# Side-chain swaps in a minibinder against WspB

The target is the chemotaxis-related protein WspB from Acetobacteraceae, possibly a single domain of it.

Target sequence: MLFLLFRLGEDRYAIEAGRIGEVLPMVRIKALPGAPRGVAGLIDHRGAPVPVIDLSALAQGRPAASRLSTRIVLLRDGTPDGTPRWLGLILEHATETLRCEPGDFVDPGVGGGEAPLLGPVRPDPDGMIQWIDPRALLSAEVKDLLFQQAAEAG

Starting binder: SKLRELIEKFFERLREKLKGAKEEEKYDKRVEAVKEFIKDLKKELGIESKKDILKALVELVKAMRKNAEFAEYTFELSPAIRKVLRQ

The two are predicted to dock like this:
């Protein structure tokens, strides 16, 4: 299984590459007044407004550094009616992939069937890597509001 | 149980710390709340080993996902936990 690696501060994280449609450089982001927590704004993707969440802002209260290694990652976020929609994530140090078995990540709760909210972790010489489920970032209700706001602003 | 009481106390403290806090302050407030929870584990339950602290933090996170007020913010707690555990 292929993972995209990124950082929040000193800590390393992974998301499934299979959930990623595109990886973009830092492009201009249009502010979205009144948006939910952590939202950086909107980008134009193929003529449609796409809301973008800044994970560094969400987790650490500061914007992601605008470096060459910072990327906007577009995740597939399906609607109940099957209409495709995109959710962007700003990720720092998002330039490395990791191919490993899902079983290389272990549940820190030991013996639990479900991954805890911390997510499964994988030991690594360069520091522990935590597998994050992007679906846990915002509730369905908050995402629906965000996409409604994005459509109205675009 | 006593652990459940400490977890509820953590939620009360976190609510108060985040009330009125600016977005840039919230990470440090979460770090403070986690540090206080770990202090309570030592004081009230005699839990001091890293393994036992981690077990208690797993239970805290599980309880957070079940708490209607905090469930959707569980991601934000993870970096704060990792910072505290590095120290």
């Amino acid at each position: 299984m292929l993972f995209l690696l990124f950082r929040l501060g000193e800590d390393r994280y992974a998301i499934e590459a299979g959930r990623i449609g595109e990886v973009l450089p830092m492009v201009r982001i249009k502010a979205l007044p009144g948006a939910p927590r952590g939202v950086a704004g909107l980008i134009d993707h193929r003529g449609a407004p796409v809301p973008v969440i800044d994970l560094s802002a969400l987790a650490q209260g500061r914007p992601a550094a605008s470096r060459l290694s910072t990327r906007i990652v577009l995740l597939r976020d399906g609607t109940p009616d099957g209409t495709p929609r995109w959710l962007g994530l700003i990720l720092e140090h998002a330039t490395e992939t990791l191919r490993c078995e899902p079983g290389d990540f272990v549940d820190p709760g030991v013996g639990g069937g479900e991954a805890p909210l911390l997510g499964p972790v994988r030991p690594d010489p360069d520091g522990m890597i935590q597998w994050i489920d992007p679906r846990a970032l915002l509730s369905a209700e908050v995402k629906d509001l965000l996409f409604q706001q994005a459509a109205e602003a675009g | 149980s006593k652990l459940r009481e400490l977890i509820e106390k953590f939620f009360e403290r976190l609510r108060e710390k985040l009330k009125g806090a600016k977005e840039e302050e919230k990470y440090d407030k979460r770090v403070e709340a986690v540090k206080e929870f770990i202090k309570d584990l030592k004081k009230e339950l005699g839990i001091e080993s890293k393994k036992d602290i981690l077990k208690a933090l797993v239970e805290l996170v599980k309880a957070m996902r079940k708490n209607a007020e905090f469930a959707e913010y569980t991601f934000e707690l993870s970096p704060a936990i990792r910072k505290v555990l590095r120290q």

All structures and binding effects described here are predicted by computation, not measured.

## Step 1: P79Y

Binder Pro79, in helix 4, only grazes target Leu8, Asp11, Tyr13 and Ala59. The predicted effect of P79Y is positive, so this design becomes the template, the best so far and the base for further swaps. Tyrosine packs against target Leu8, Ala59 and Gln60 and hydrogen-bonds to Gln60, probably filling space that proline leaves open.

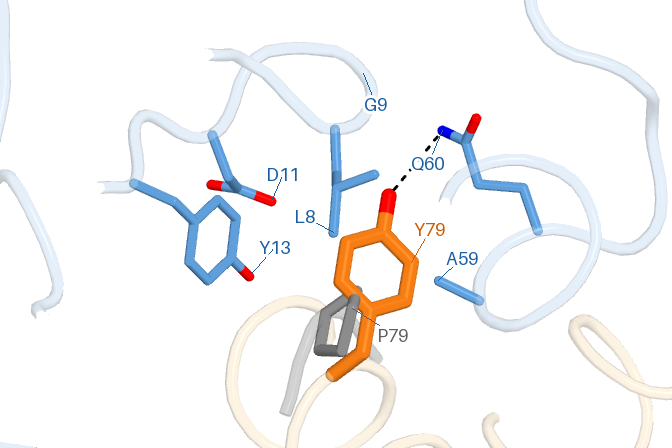
P79Y beside target Leu8, Ala59 and Gln60, with the old side chain gray, the new one orange and target residues blue. In every panel, a dashed line is a polar contact in that particular model; the discussion ignores those that don't recur across predictions.

## Step 2: K51I

Binder Lys51, in helix 3, makes no lasting target contact. K51I has a negative predicted effect and is dropped. Isoleucine makes none either. Binder Glu72 loses a hydrogen bond to target Ser139, but the contacts give no clear explanation.

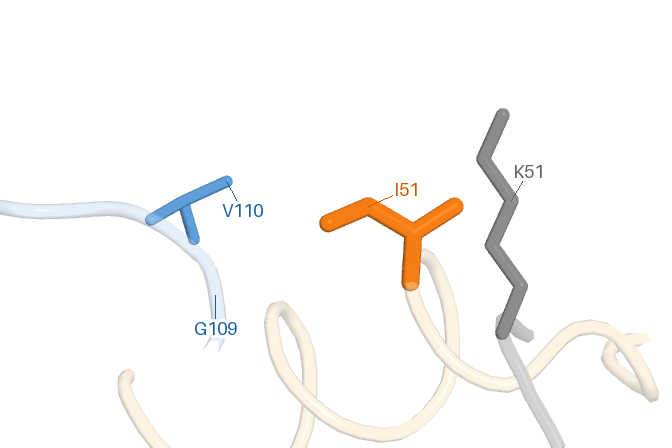
K51I with target Gly109 and Val110.

## Step 3: Y27H

In helix 2, binder Tyr27 rests against target Gln60. The predicted effect of Y27H is positive, and it joins the template. The smaller ring keeps the same contact, leaving the gain unexplained.

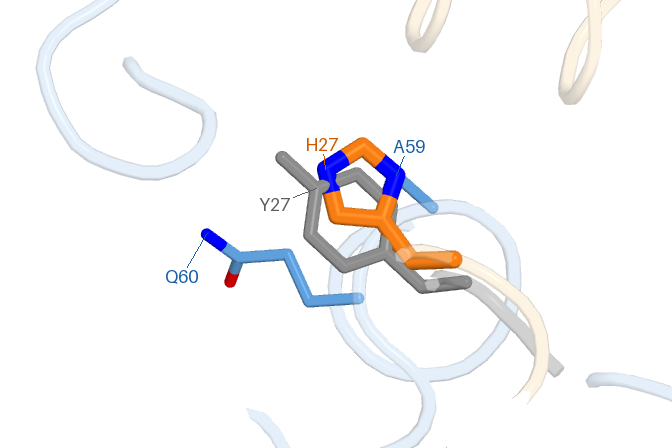
Y27H with target Ala59 and Gln60.

## Step 4: H27M, R65K, F75L, I81M

Binder His27 touches target Gln60, while Arg65 has no steady partner. In helix 4, Phe75 sits among target Leu8, Leu55, Ala59, Ile132 and Leu137, and Ile81 meets target Leu118.

Together the swaps have a negative predicted effect, and the template stands. Both methionines keep the old contacts and Lys65 pairs with target Glu114. However, Leu75 trades target Leu8, Leu55 and Ile132 for Leu58 and Leu117, the binder shifts, and its Arg82 loses a salt bridge to target Asp11. Leucine may underfill the hydrophobic pocket, though no swap is isolated.

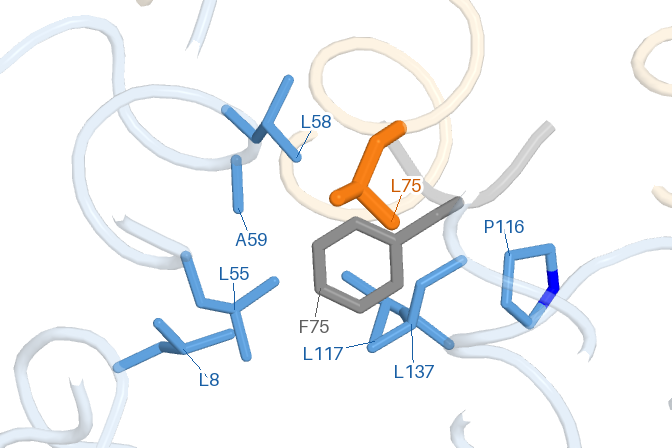
F75L among target Leu8, Leu55, Leu58, Ala59, Leu117 and Leu137.

## Step 5: R82Y

Binder Arg82, in helix 4, lies against target Tyr13, forms a salt bridge with Asp11, and hydrogen-bonds to Gln130 and the backbone of Arg12 and Met128. The predicted effect of R82Y is strongly negative, so arginine stays. Tyrosine lies against target Asp11, Tyr13 and Gln130 without any of those polar bonds, suggesting that packing cannot replace them.

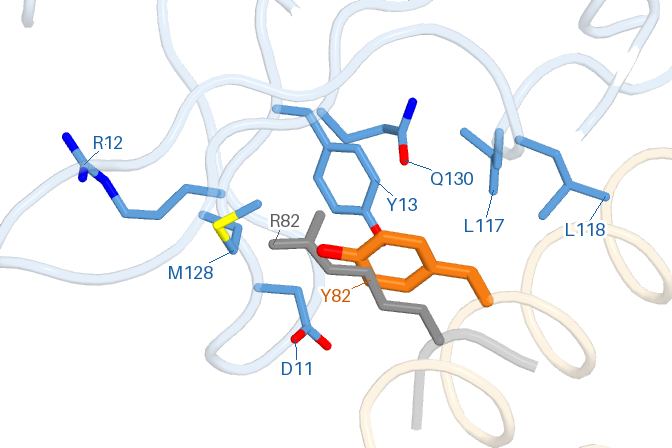
R82Y with target Asp11, Arg12, Tyr13, Met128 and Gln130.

## Step 6: Y79V

Binder Tyr79 contacts target Leu8 and Ala59 and hydrogen-bonds to Gln60. Y79V is predicted to be about neutral and is not adopted. Valine keeps only Leu8 and Ala59, so covering that pair probably matters more than reaching Gln60.

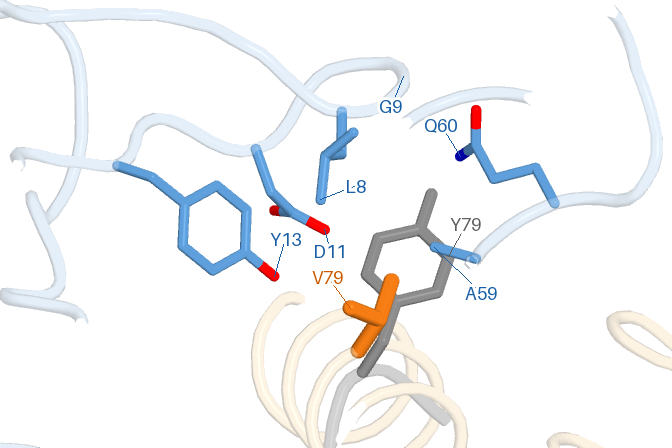
Y79V with target Leu8, Ala59 and Gln60.

## Step 7: R86K

Near the end of helix 4, binder Arg86 forms a salt bridge with target Asp11. The predicted effect of R86K is neutral, leaving the template unchanged. Lysine makes the same bridge, which apparently accepts either cation.

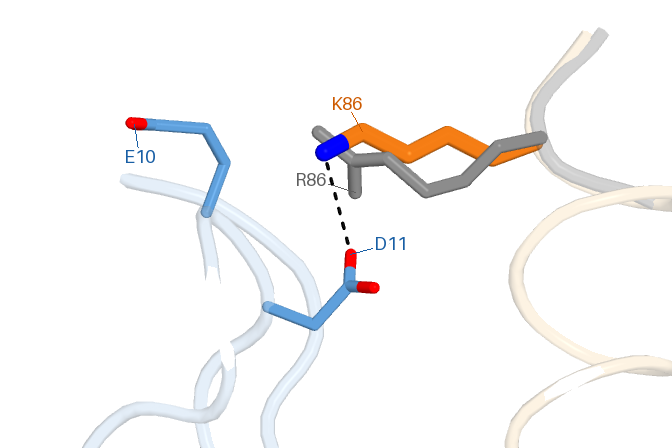
R86K with target Glu10 and Asp11.

## Step 8: R82K

Binder Arg82 ties together target Asp11, Arg12, Tyr13, Met128 and Gln130. R82K has a large negative predicted effect and is discarded. Lysine keeps the hydrogen bonds to target Arg12 and Gln130 but loses the Asp11 salt bridge, the Met128 bond and the Tyr13 contact. The site seems to need arginine's flat guanidinium group, which bonds in several directions at once.

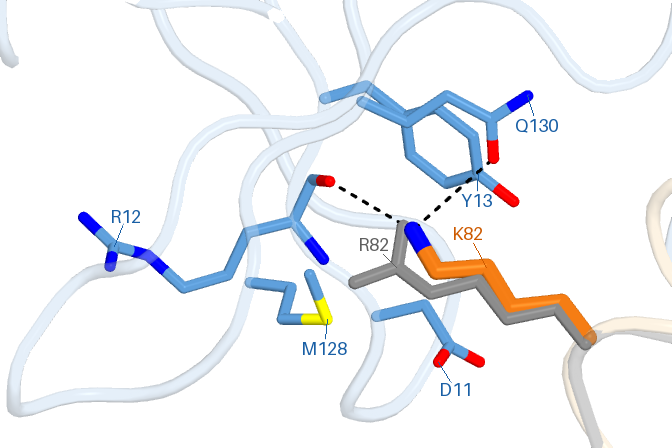
R82K with target Asp11, Arg12, Tyr13, Met128 and Gln130.

## Step 9: I38V, L54V, S78A, R86Y

Binder Ile38 has no steady target contact, and Leu54 touches target Pro108. Binder Ser78 hydrogen-bonds to the backbone of target Leu117, and Arg86 pairs with target Asp11.

The combined predicted effect is positive, and all four swaps enter the template. Val38 and Val54 leave their contacts unchanged. Ala78 packs against target Leu117, and Tyr86 reaches target Val121 and Met128. Nonpolar contact with these loops may outweigh the lost polar bonds, though the credit cannot be divided.

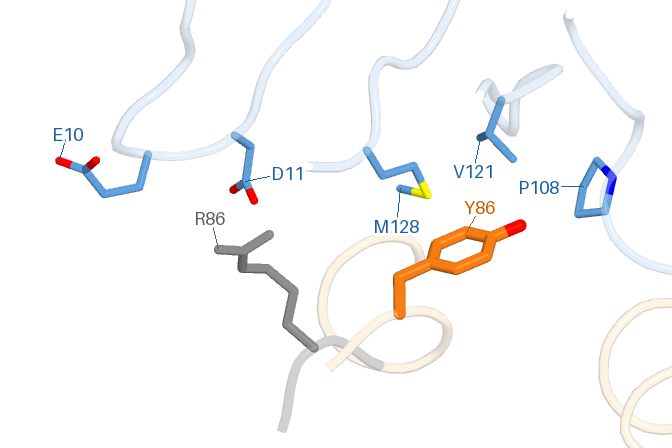
R86Y with target Asp11, Val121 and Met128.

## Step 10: K51R, V61Q, E76Q, Y86L

Binder Lys51 now touches target Val110, and Val61 touches target Leu118. Binder Glu76 meets target Leu58 and pairs with Arg37, while Tyr86 covers target Val121 and Met128.

This set is dropped, as its predicted effect is negative. Arg51 and Gln61 keep their partners, Gln76 exchanges the salt bridge for a hydrogen bond to the target Leu58 backbone, and Leu86 only brushes target Val121 and Gln130. Thinner packing at 86, or a polar group beside target Leu118, could contribute.

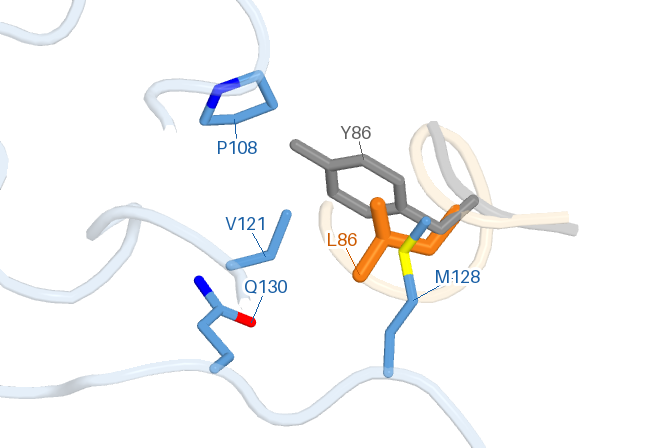
Y86L with target Val121, Met128 and Gln130.

## Step 11: R30M

Binder Arg30, in helix 2, is only just in reach of target Leu58. R30M gives a positive predicted effect and is kept. Methionine has no steady target contact, but binder Glu23 gains a salt bridge to target Arg37, and binder Arg65 bonds to the target Ala136 backbone. The benefit is probably indirect, perhaps from removing positive charge near Arg37.

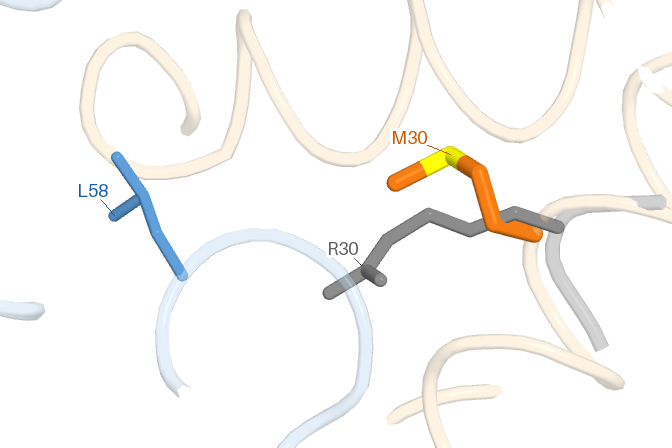
R30M with target Leu58.

## Step 12: E23R, E72W, E76D, R82E

Binder Glu23 and Glu76 form salt bridges with target Arg37, and Glu72 lies against it. Binder Arg82 holds its network around target Asp11.

The predicted effect is strongly negative, and the template is retained. No reliable binding pose emerges. The charge reversals would put Arg23 near target Arg37 and Glu82 near target Asp11, so repulsion is a plausible cause.

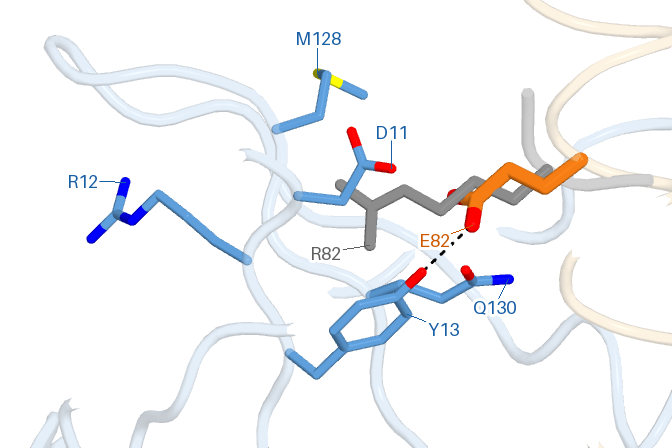
R82E with target Asp11, Arg12, Tyr13, Met128 and Gln130.

## Step 13: E76F

Binder Glu76, in helix 4, pairs with target Arg37 and touches Ala59. For E76F the predicted effect is negative, and it is set aside. The ring spreads over target Arg37, Ala59, Gln60 and Gly61 with no polar bond. Binder Phe75 also loses target Ile132, and Tyr79 its bond to target Gln60, so the bulk may unsettle its neighbors.

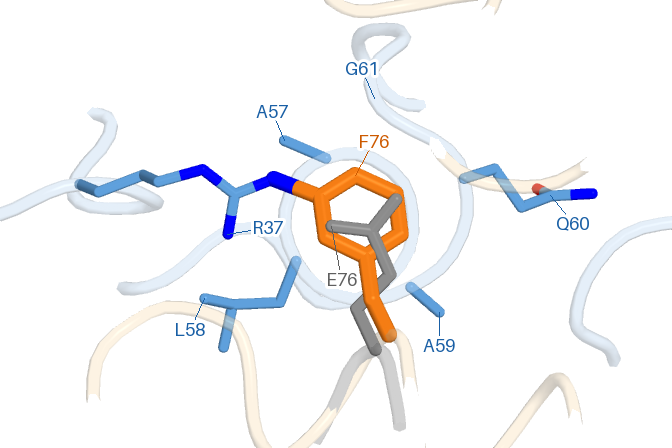
E76F with target Arg37, Ala59, Gln60 and Gly61.

## Step 14: K26I

Binder Lys26, in helix 2, skims target Arg37. K26I comes out neutral in the prediction and is not carried forward. Isoleucine is just as marginal a contact, which may be why removing the like charge matters little.

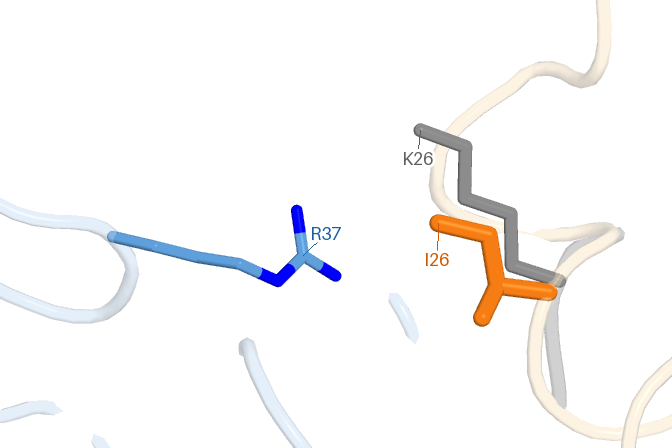
K26I with target Arg37.

## Step 15: E72Q

In the loop before helix 4, binder Glu72 leans on target Arg37. With E72Q the predicted effect is negligible, so glutamate remains. Glutamine packs there too, suggesting that this contact does not depend on charge.

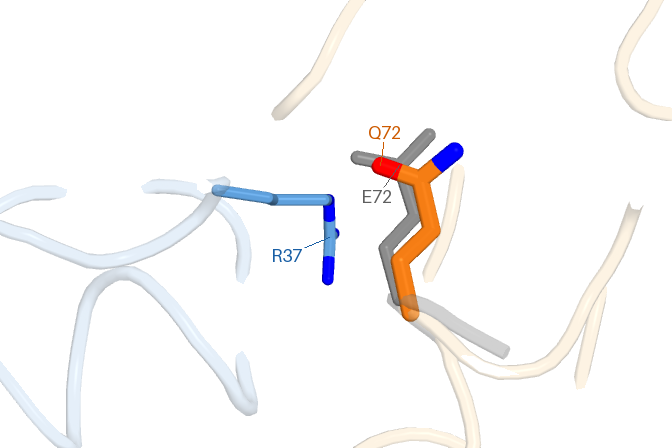
E72Q with target Arg37.

## Step 16: K51Y, R65Y, Y79K, R82F

Binder Lys51 grazes target Pro108, and Arg65 bonds to the backbone of target Ala136 and Leu138. Binder Tyr79 and Arg82 both grip the target strand around Asp11.

A strongly negative predicted effect rules out this set. The binder cannot be placed with confidence. Losing Arg82 may be enough, given steps 5 and 8, but the other swaps could add to the cost.

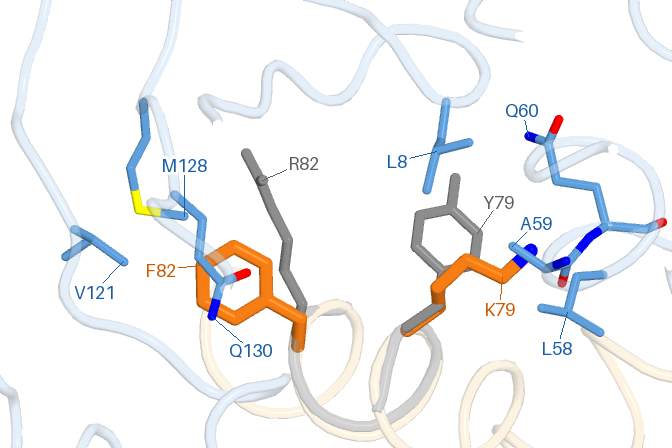
R82F and Y79K overlaid on the template's pose, with target Leu8, Ala59, Met128 and Gln130.

## Step 17: E23K, H27N, K62H, E76Q

Binder Glu23 and Glu76 pair with target Arg37, His27 brushes target Ala59 and Gln60, and Lys62 pairs with target Glu114.

The predicted effect is large and negative, and none of the swaps is kept. Asn27 meets target Gln60 and Lys23 touches target Gly61, but His62 and Gln76 make only glancing contacts. The salt bridges to Arg37 and Glu114 disappear together, which probably contributes.

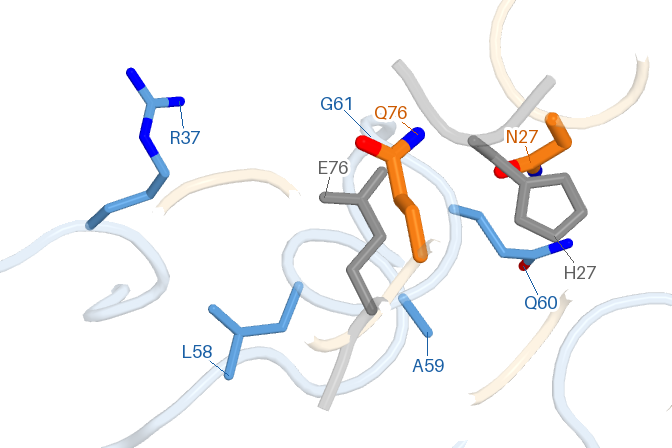
E76Q and H27N with target Arg37, Leu58, Ala59, Gln60 and Gly61.

## Step 18: E76S

Binder Glu76 contacts target Ala59 and forms a salt bridge with Arg37. The predicted effect of E76S is positive, and the template takes it up. Serine hydrogen-bonds to both target Arg37 and the Leu58 backbone. A small polar group seems to fit better than glutamate or phenylalanine, while binder Glu23 still supplies a countercharge for Arg37.

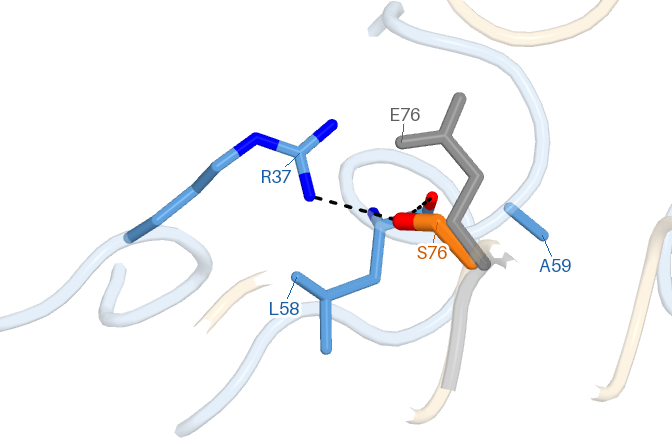
E76S with target Arg37, Leu58 and Ala59.

## The resulting design

The best design carries Y27H, R30M, I38V, L54V, E76S, S78A, P79Y and R86Y. Its modelled interface is confident, and it is predicted to be far better than the start.

Final binder: SKLRELIEKFFERLREKLKGAKEEEKHDKMVEAVKEFVKDLKKELGIESKKDIVKALVELVKAMRKNAEFAEYTFSLAYAIRKVLYQ

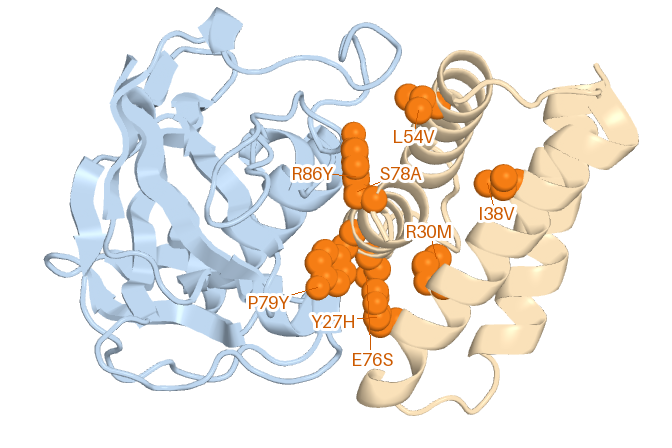
The final complex, with the target pale blue, the binder pale orange and side chains that differ from the start as orange spheres.

## What WspB wants from a binder

The predictions favor an interface built on binder helix 4. The clearest preference is arginine at 82, bonded to target Asp11 and the backbone of Arg12 and Met128. Phe75 fills the hydrophobic pocket around target Leu8, Leu55, Ile132 and Leu137, although it is never changed alone. Position 79 needs to cover target Leu8 and Ala59, with tyrosine or valine, and 76 does best with a small hydrogen-bonding serine.

Ala78 against target Leu117 and Leu118, and Tyr86 against target Val121 and Met128, are favored as part of a group. Around the edges, the model pairs binder Glu23 with target Arg37 and binder Lys62 with target Glu114. Histidine at 27 and methionine at 30 also help, for less evident reasons.

The predictions argue against replacing Arg82, even with lysine, and against proline at 79, phenylalanine at 76 or isoleucine at 51. Combinations that strip or reverse the charges facing target Arg37, Asp11 and Glu114 are also best avoided.